User: The target is a hemerythrin-like domain-containing protein from unclassified Betaproteobacteria.

Target sequence: MPKTKPTTPSAIELLKQDHDYLKQAYRRFEKMDRQDRPALRALVGDVCRVLETHVKLEEELFYPAVRKVLGDEDLMHEAEIAHDFAKILVGRLKRMKVTDSAYVATFTVLCEYVMQHIKDEESEIFDKAKRRKLDLQALGRKLIARKIDLEEAK

Starting nanobody, numbered sequentially: QVQLVESGGGLVQAGGSLRLSCAASRRIDDFWIMAWFRQAPGKEREFVAKIYTDVGRTTYGDSVKGRFTISRDKGKNTVYLQMDSLKPEDTAVYYCAAQSSYIGFNRAESFDYWGQGTQVTVSS

Folding the sequences together gives this model.
């Protein structure tokens, strides 16, 4: 019998959707009128919300599962430290007003850092994880359930 | 290519009930979320309810919690909104919407596909 197409994404497919959103959000930021402060505040808020959920999903579920099959503690530590830097900048943005002189610069540095982290993660962690004995479909279902819980907590 | 068709709207007295249907031209499993929004005259579209179409989990806007229920029938490619204990403030055009991406904002801008709407009028 031909296999039916899965309706839920694998863990990597789900996390890549977050990455694609963040890439597109940075492109919108590069092209936007930065004097449109309501639009800037909304974009920054959305990016921070997506990042916070994404980081929680990875640290609670994805990284523990991947750590077991990759056996590369330095790589996993590097990924977690990269998340710590992103959390610091998100925290700063949450305490700032959109009129703060460093607001745009702080967000720019966050986005540039996140873009590099995404590139490294996809090439060093995602590609290697695909080649290992890890049920990415089962992990994807866990990530979806947790993502829904996080979104419901607002 | 995707069509969403709402039905079931109408005039009802306060305290009454209505059931809205949204028939999709494709499998609803092709969408991450299907949702209902509403728009009263002179107001912006307001999120009413959503359903994660595969798993069936639901979320409601604060103004309708406990009174409205969203559900789906995958076999009929249809999403429903059961509206109970209706109030005049529920008067609006109700829209069905669908979203393919897994980025879950409860804002109209996040939804890729929209129906044409069905009028619900609640008289006092």
């Amino acid at each position: 019998m031909p296999k039916t197409k899965p309706t839920t994404p694998s863990a990597i497919e789900l996390l890549k959707q977050d990455h694609d959103y963040l890439k597109q959000a940075y492109r919108r930021f590069e092209k936007m009128d930065r004097q449109d402060r309501p639009a800037l505040r909304a974009l920054v808020g959305d990016v921070c919300r997506v990042l916070e959920t994404h980081v929680k999903l990875e640290e609670e579920l994805f990284y523990p599962a991947v750590r077991k099959v990759l056996g590369d503690e330095d790589l996993m530590h590097e990924a977690e430290i990269a998340h710590d830097f992103a959390k610091i900048l998100v925290g700063r943005l949450k305490r700032m007003k959109v009129t703060d002189s460093a607001y745009v610069a702080t967000f720019t540095v966050l986005c540039e850092y996140v873009m590099q982290h995404i590139k490294d993660e996809e090439s060093e962690i995602f590609d290697k994880a695909k080649r290992r004995k890890l049920d990415l479909q089962a992990l994807g279902r866990k990530l979806i359930a947790r993502k829904i819980d996080l979104e419901e907590a607002k | 290519q995707v069509q969403l068709v709402e039905s079931g709207g109408g005039l009802v007295q306060a305290g009454g009930s209505l059931r809205l249907s949204c028939a999709a031209s494709r499998r609803i499993d092709d969408f991450w979320i299907m949702a209902w929004f509403r728009q009263a005259p002179g107001k912006e579209r307001e999120f009413v309810a959503k359903i994660y179409t595969d798993v069936g989990r639901t979320t409601y806007g604060d103004s309708v919690k406990g009174r409205f229920t969203i559900s789906r029938d995958k076999g009929k490619n249809t999403v429903y909104l059961q509206m109970d204990s209706l109030k005049p403030e529920d008067t609006a055009v109700y829209y069905c919407a669908a979203q393919s991406s897994y980025i879950g904002f409860n804002r109209a801008e996040s939804f890729d596909y929209w129906g044409q709407g069905t009028q619900v009028t609640v008289s006092s």

Reply: Every structure and every effect on binding here is a computed prediction, not a measurement.

User: The first step puts leucine in place of the binder's Tyr52 and glutamate in place of Tyr102. On the target, Tyr52 touches Ile148 and hydrogen-bonds to Glu151, while Tyr102 meets Thr7, Pro9, Leu14, Gln17 and Lys147. What happens?

Reply: Predicted affinity falls sharply, and no reliable pose emerges. Losing both rings probably costs packing, but the swaps cannot be judged separately. The starting design remains the template, the best so far.

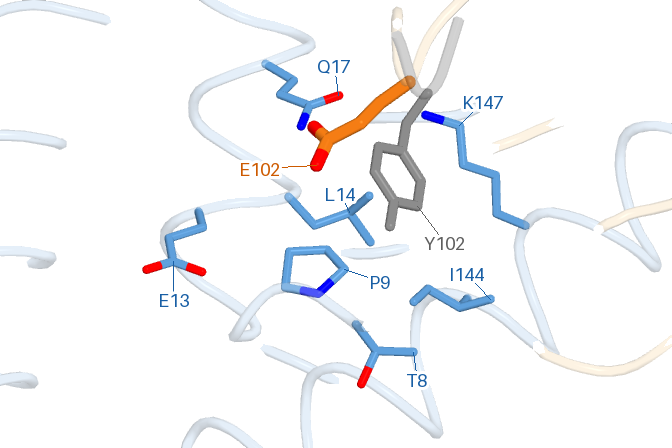
Glutamate replacing Tyr102, overlaid on the earlier pose near target Leu14 and Gln17, with the old side chain gray, the new orange and the target blue. In every panel, a dashed line is a polar contact in that particular model; the text counts only contacts that most of the models share.

User: What about arginine in place of Phe105, which rests against the target's Asp46 and Arg49?

Reply: Predicted affinity is much lower, so phenylalanine stays. The binder's placement is uncertain, but a positive charge beside Arg49 may be a poor substitute for a flat ring.

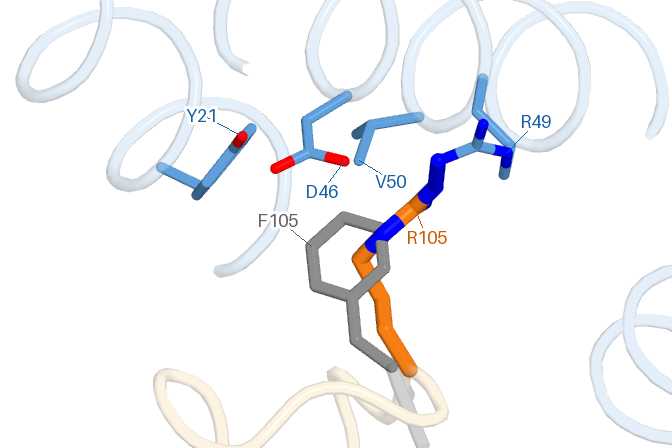
Arginine replacing Phe105, with target Tyr21, Asp46, Arg49 and Val50.

User: And valine in place of Tyr52, with phenylalanine in place of Arg57? That arginine lies against the target's Ile148 and Glu152 and forms a salt bridge with Asp149.

Reply: Predicted affinity falls and the template stands. There is no dependable pose to inspect, though neither new side chain can hydrogen-bond to this acidic patch.

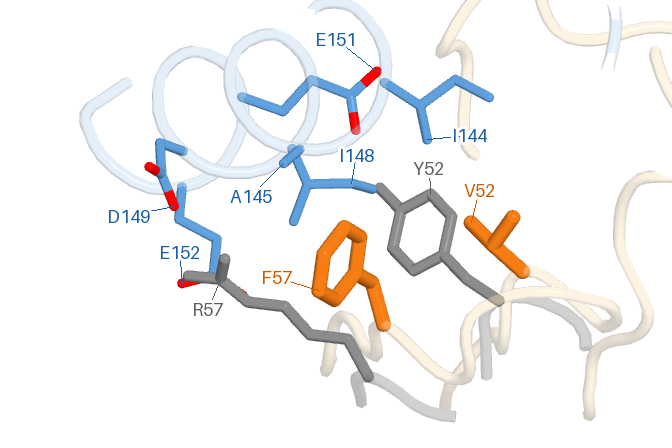
Valine at 52 and phenylalanine at 57, with target Ile148, Asp149, Glu151 and Glu152.

User: Suppose those same contacts go to phenylalanine in place of Tyr52 and histidine in place of Arg57?

Reply: The pair is dropped, as predicted affinity is far lower and the pose unresolved. Phenylalanine lacks the hydroxyl to bond with Glu151 and histidine is mostly uncharged, so either could matter.

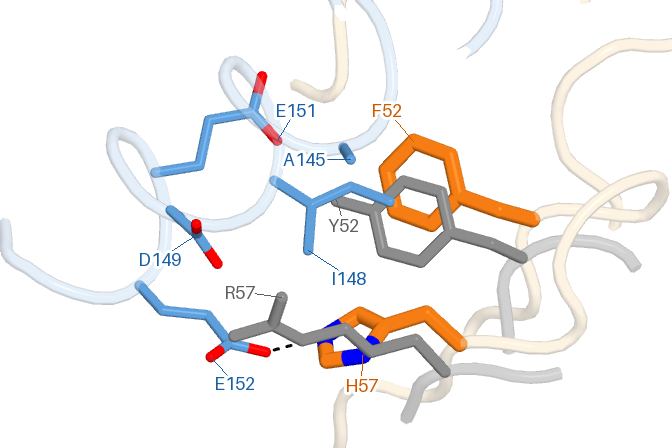
Phenylalanine at 52 and histidine at 57, with target Ile148, Asp149 and Glu151.

User: How about tryptophan in place of Tyr102, the ring against the target's Pro9, Leu14 and Gln17?

Reply: Predicted affinity rises, making this the template. Trp102 gives up Thr7 and Pro9 but reaches Leu57, Leu143 and Ile144, and adds hydrogen bonds to Asp18 and the Leu14 backbone. The larger ring seems to fill a hydrophobic pocket between helices while satisfying its polar rim.

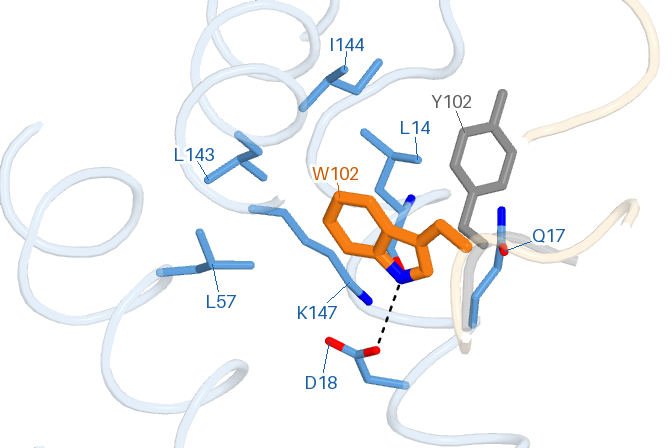
Tryptophan replacing Tyr102, among target Leu14, Asp18, Leu57, Leu143 and Lys147.

User: Next are lysine in place of Arg27, which touches the target's Pro6, and arginine in place of Tyr52, now bonded to both Glu151 and Glu152. The result?

Reply: Predicted affinity is lower, and neither is kept. Lys27 makes no lasting contact, while Arg52 forms salt bridges with Asp149 and Glu152. The binder shifts, however, and Trp102 loses its backbone bond to Gln17, so the charge pairing may come at the expense of fit elsewhere.

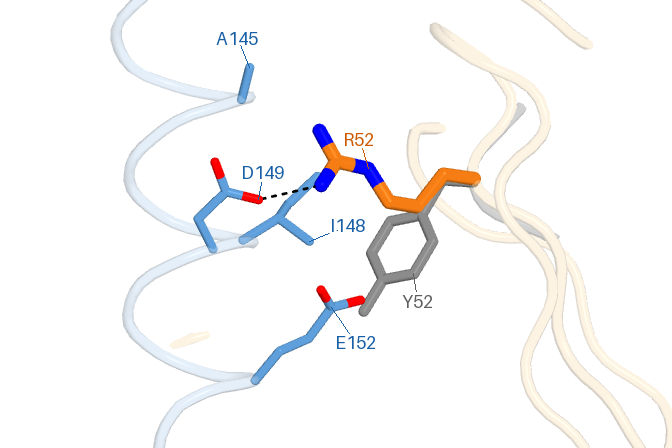
Arginine replacing Tyr52, with the old binder overlaid on the new pose, near target Ile148, Asp149 and Glu152.

User: What of methionine in place of Trp32, which lies on the target's Ile144 and Ile148, plus valine in place of Trp102 in its pocket?

Reply: Predicted affinity falls steeply, so both tryptophans remain. Met32 touches only Pro9, Val102 reaches just Leu14 and Lys147, and the binder's Ile103 loses much of its packing. The smaller side chains probably leave hydrophobic surface uncovered.

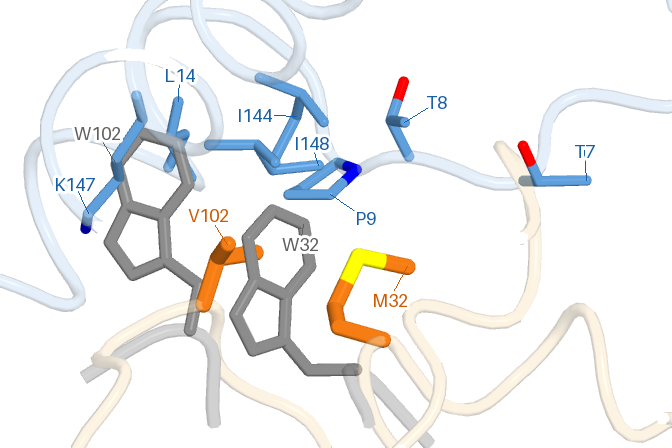
Methionine at 32 and valine at 102, with target Pro9, Leu14, Ile144 and Ile148.

User: And serine in place of Asp29, which has no stable target contact, with tyrosine in place of Trp32 on those isoleucines?

Reply: Predicted affinity is higher, and both swaps enter the template. Tyr32 keeps Ile148 and trades Ile144 for a hydrogen bond to Glu151, while Ser29 makes no steady contact. That bond may help, as may removing a negative charge.

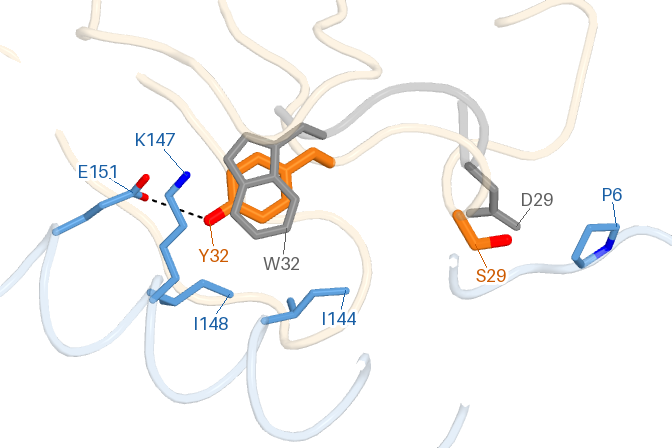
Serine at 29 and tyrosine at 32, with target Ile144, Ile148 and Glu151.

User: What does lysine do in place of Arg57, the partner of the target's Ile148, Asp149 and Glu152?

Reply: Predicted affinity is about the same, and the template keeps arginine. Lys57 touches only Glu152, which suggests the Asp149 salt bridge is dispensable.

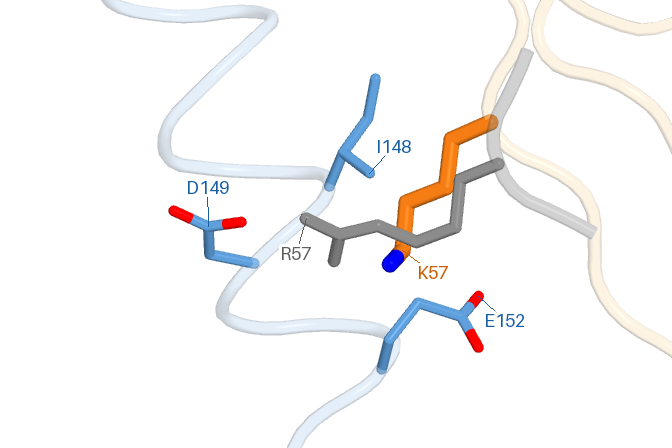
Lysine replacing Arg57, beside target Ile148, Asp149 and Glu152.

User: Take lysine in place of Arg57 again, adding arginine in place of Ser101, which hydrogen-bonds to the target's Gln17. What then?

Reply: Predicted affinity is far lower, and the template holds. Arg101 finds no steady partner, and the binder's Ile103 also loses Gln17. Since Lys57 alone changes little, the likely cause is a long, charged side chain where a small hydrogen-bonding one fits.

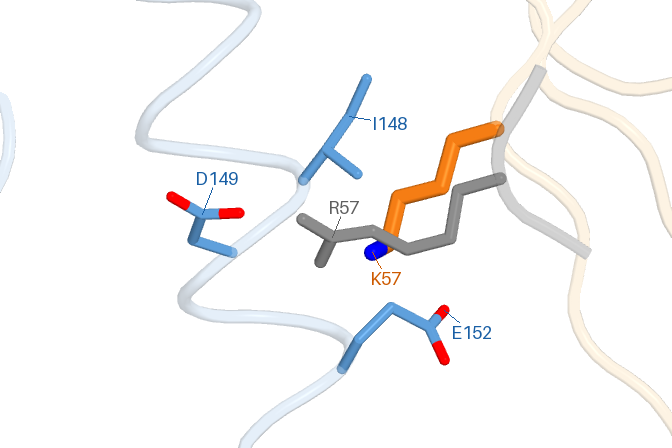
Lysine replacing Arg57 in this double swap, with target Ile148, Asp149 and Glu152.

User: How about tryptophan in place of Tyr32, now on the target's Ile148 and Glu151, and tyrosine in place of the pocket's Trp102?

Reply: Predicted affinity falls a long way, and both are discarded. Trp32 meets only Pro9, while Tyr102 lacks the reach to Leu57 and Leu143 and the bond to Asp18. The loss at 102 fits the earlier single swap there, though position 32 may contribute.

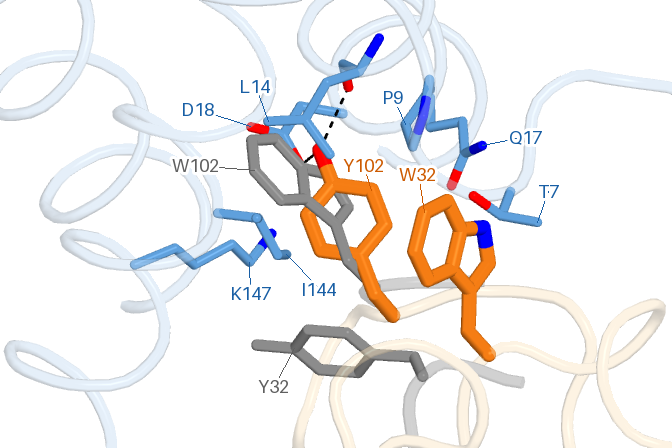
Tryptophan at 32 and tyrosine at 102, with target Pro9, Leu14, Asp18 and Ile144.

User: And valine in place of Ile103, which sits against the target's Gln17, Asp18 and Tyr21?

Reply: Predicted affinity rises, so Val103 joins the template. It touches the same residues. Elsewhere the binder's Arg57 gains a salt bridge with Glu152, while Tyr32 loses Ile148 and Glu151. These contacts do not clearly explain the gain.

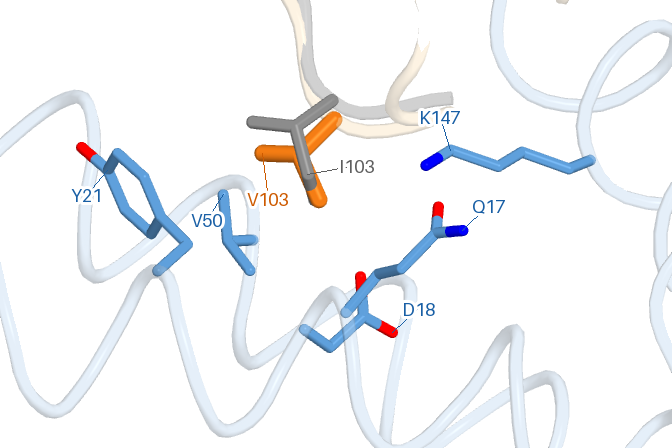
Valine replacing Ile103, against target Gln17, Asp18 and Tyr21.

User: What about lysine in place of Tyr32, now resting on the target's Ile144, and histidine in place of Trp102, which reaches Leu57 and Leu143?

Reply: Predicted affinity is much lower, leaving the template unchanged. Lys32 only grazes Thr7. His102 bonds to Gln17 but misses both those leucines, so polar replacements appear to sacrifice hydrophobic packing.

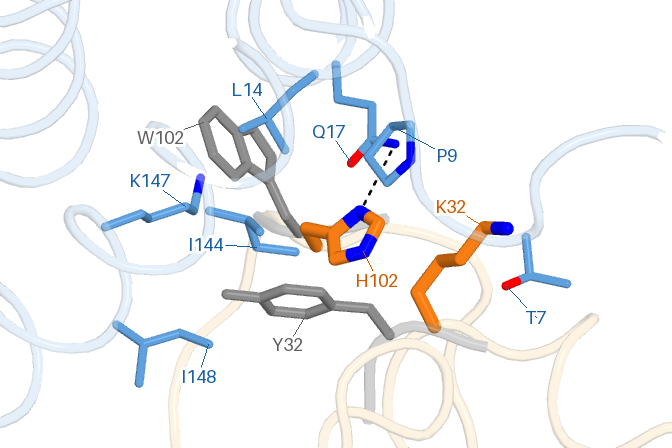
Lysine at 32 and histidine at 102, with target Thr7, Leu14, Gln17 and Ile144.

User: Now tryptophan in place of Tyr32, still on Ile144, with leucine in place of Asp54, which just brushes the target's Thr8?

Reply: Predicted affinity is higher, and this becomes the template. Trp32 covers Ile144, Lys147 and Ile148, while Leu54 lies lightly against Thr7, Pro9 and Ile144. The binder's Lys50 and Tyr52 gain bonds to Glu152. Broader nonpolar cover may explain it, but neither swap can claim the gain alone.

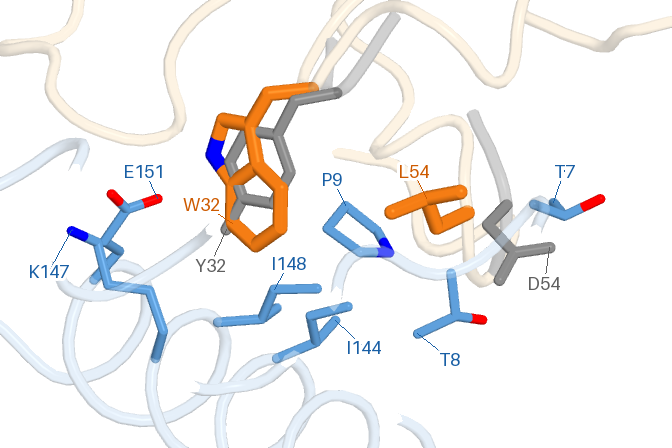
Tryptophan at 32 and leucine at 54, with target Thr7, Pro9, Ile144 and Ile148.

User: And serine in place of Asn106, which has no persistent contact with the target?

Reply: Predicted affinity holds about level, and asparagine stays. Serine makes no lasting contact either, which likely explains the indifference.

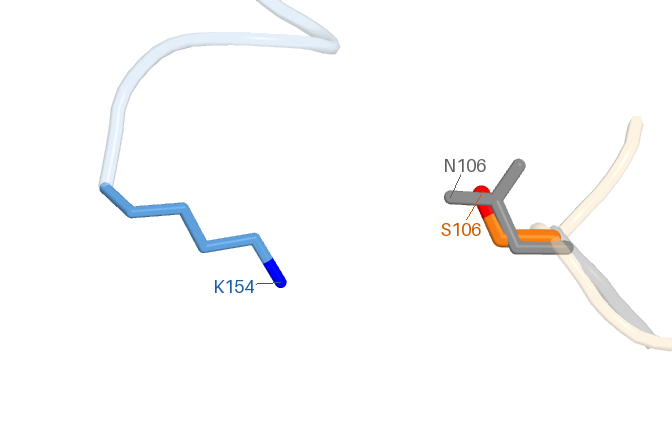
Serine replacing Asn106, with target Lys154.

User: What about histidine in place of Arg57, which meets the target's Ile148, Asp149 and Glu152?

Reply: Predicted affinity is essentially unchanged, so the template keeps Arg57. His57 retains only Ile148, again suggesting the salt bridge is optional. That points toward Phe52 in the earlier loss with histidine here, although the template differs.

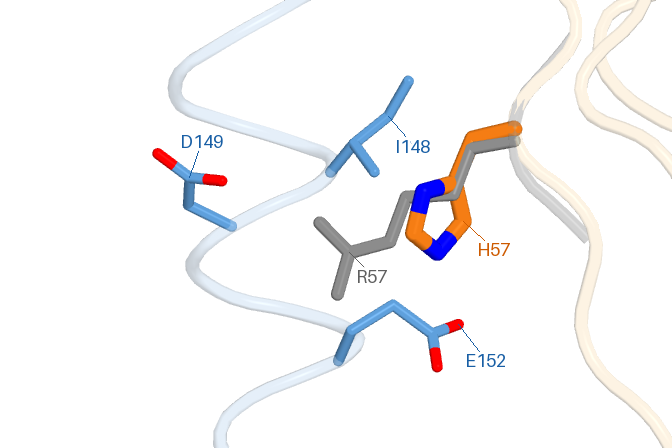
Histidine replacing Arg57, beside target Ile148, Asp149 and Glu152.

User: Which design is best overall?

Reply: The current template, with a confidently modelled interface and far higher predicted affinity than the start. It carries Ser29, Leu54, Trp102 and Val103, with Trp32 restored.

Its sequence: QVQLVESGGGLVQAGGSLRLSCAASRRISDFWIMAWFRQAPGKEREFVAKIYTLVGRTTYGDSVKGRFTISRDKGKNTVYLQMDSLKPEDTAVYYCAAQSSWVGFNRAESFDYWGQGTQVTVSS

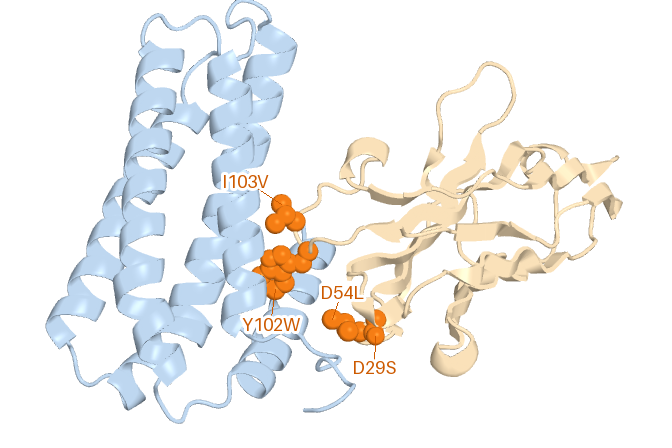
The final complex, target pale blue and binder pale orange, with side chains that differ from the start as orange spheres.

User: So what does this target want from a binder?

Reply: The predictions favor tryptophan at binder position 102, filling the pocket of target Leu14, Leu57 and Leu143 and bonding to Asp18. Beside it they favor a small Ser101 bonded to Gln17, a compact Val103 against Asp18 and Tyr21, and an aromatic Phe105 near Arg49, with Arg107 (never varied) pairing with Asp46.

Around the target's Ile144 and Ile148, they favor an aromatic ring at binder position 32, with tryptophan alongside Leu54 faring best. Tyr52 suits the acidic patch nearby, packing on Ile148 while bonding to Glu151 and Glu152, and every design replacing it has lower predicted affinity, though always with a second swap. Position 57 tolerates lysine or histidine, and 106 tolerates serine.

The predictions argue against smaller side chains at 102, arginine at 101 or 105, and giving up ring packing just to add charge.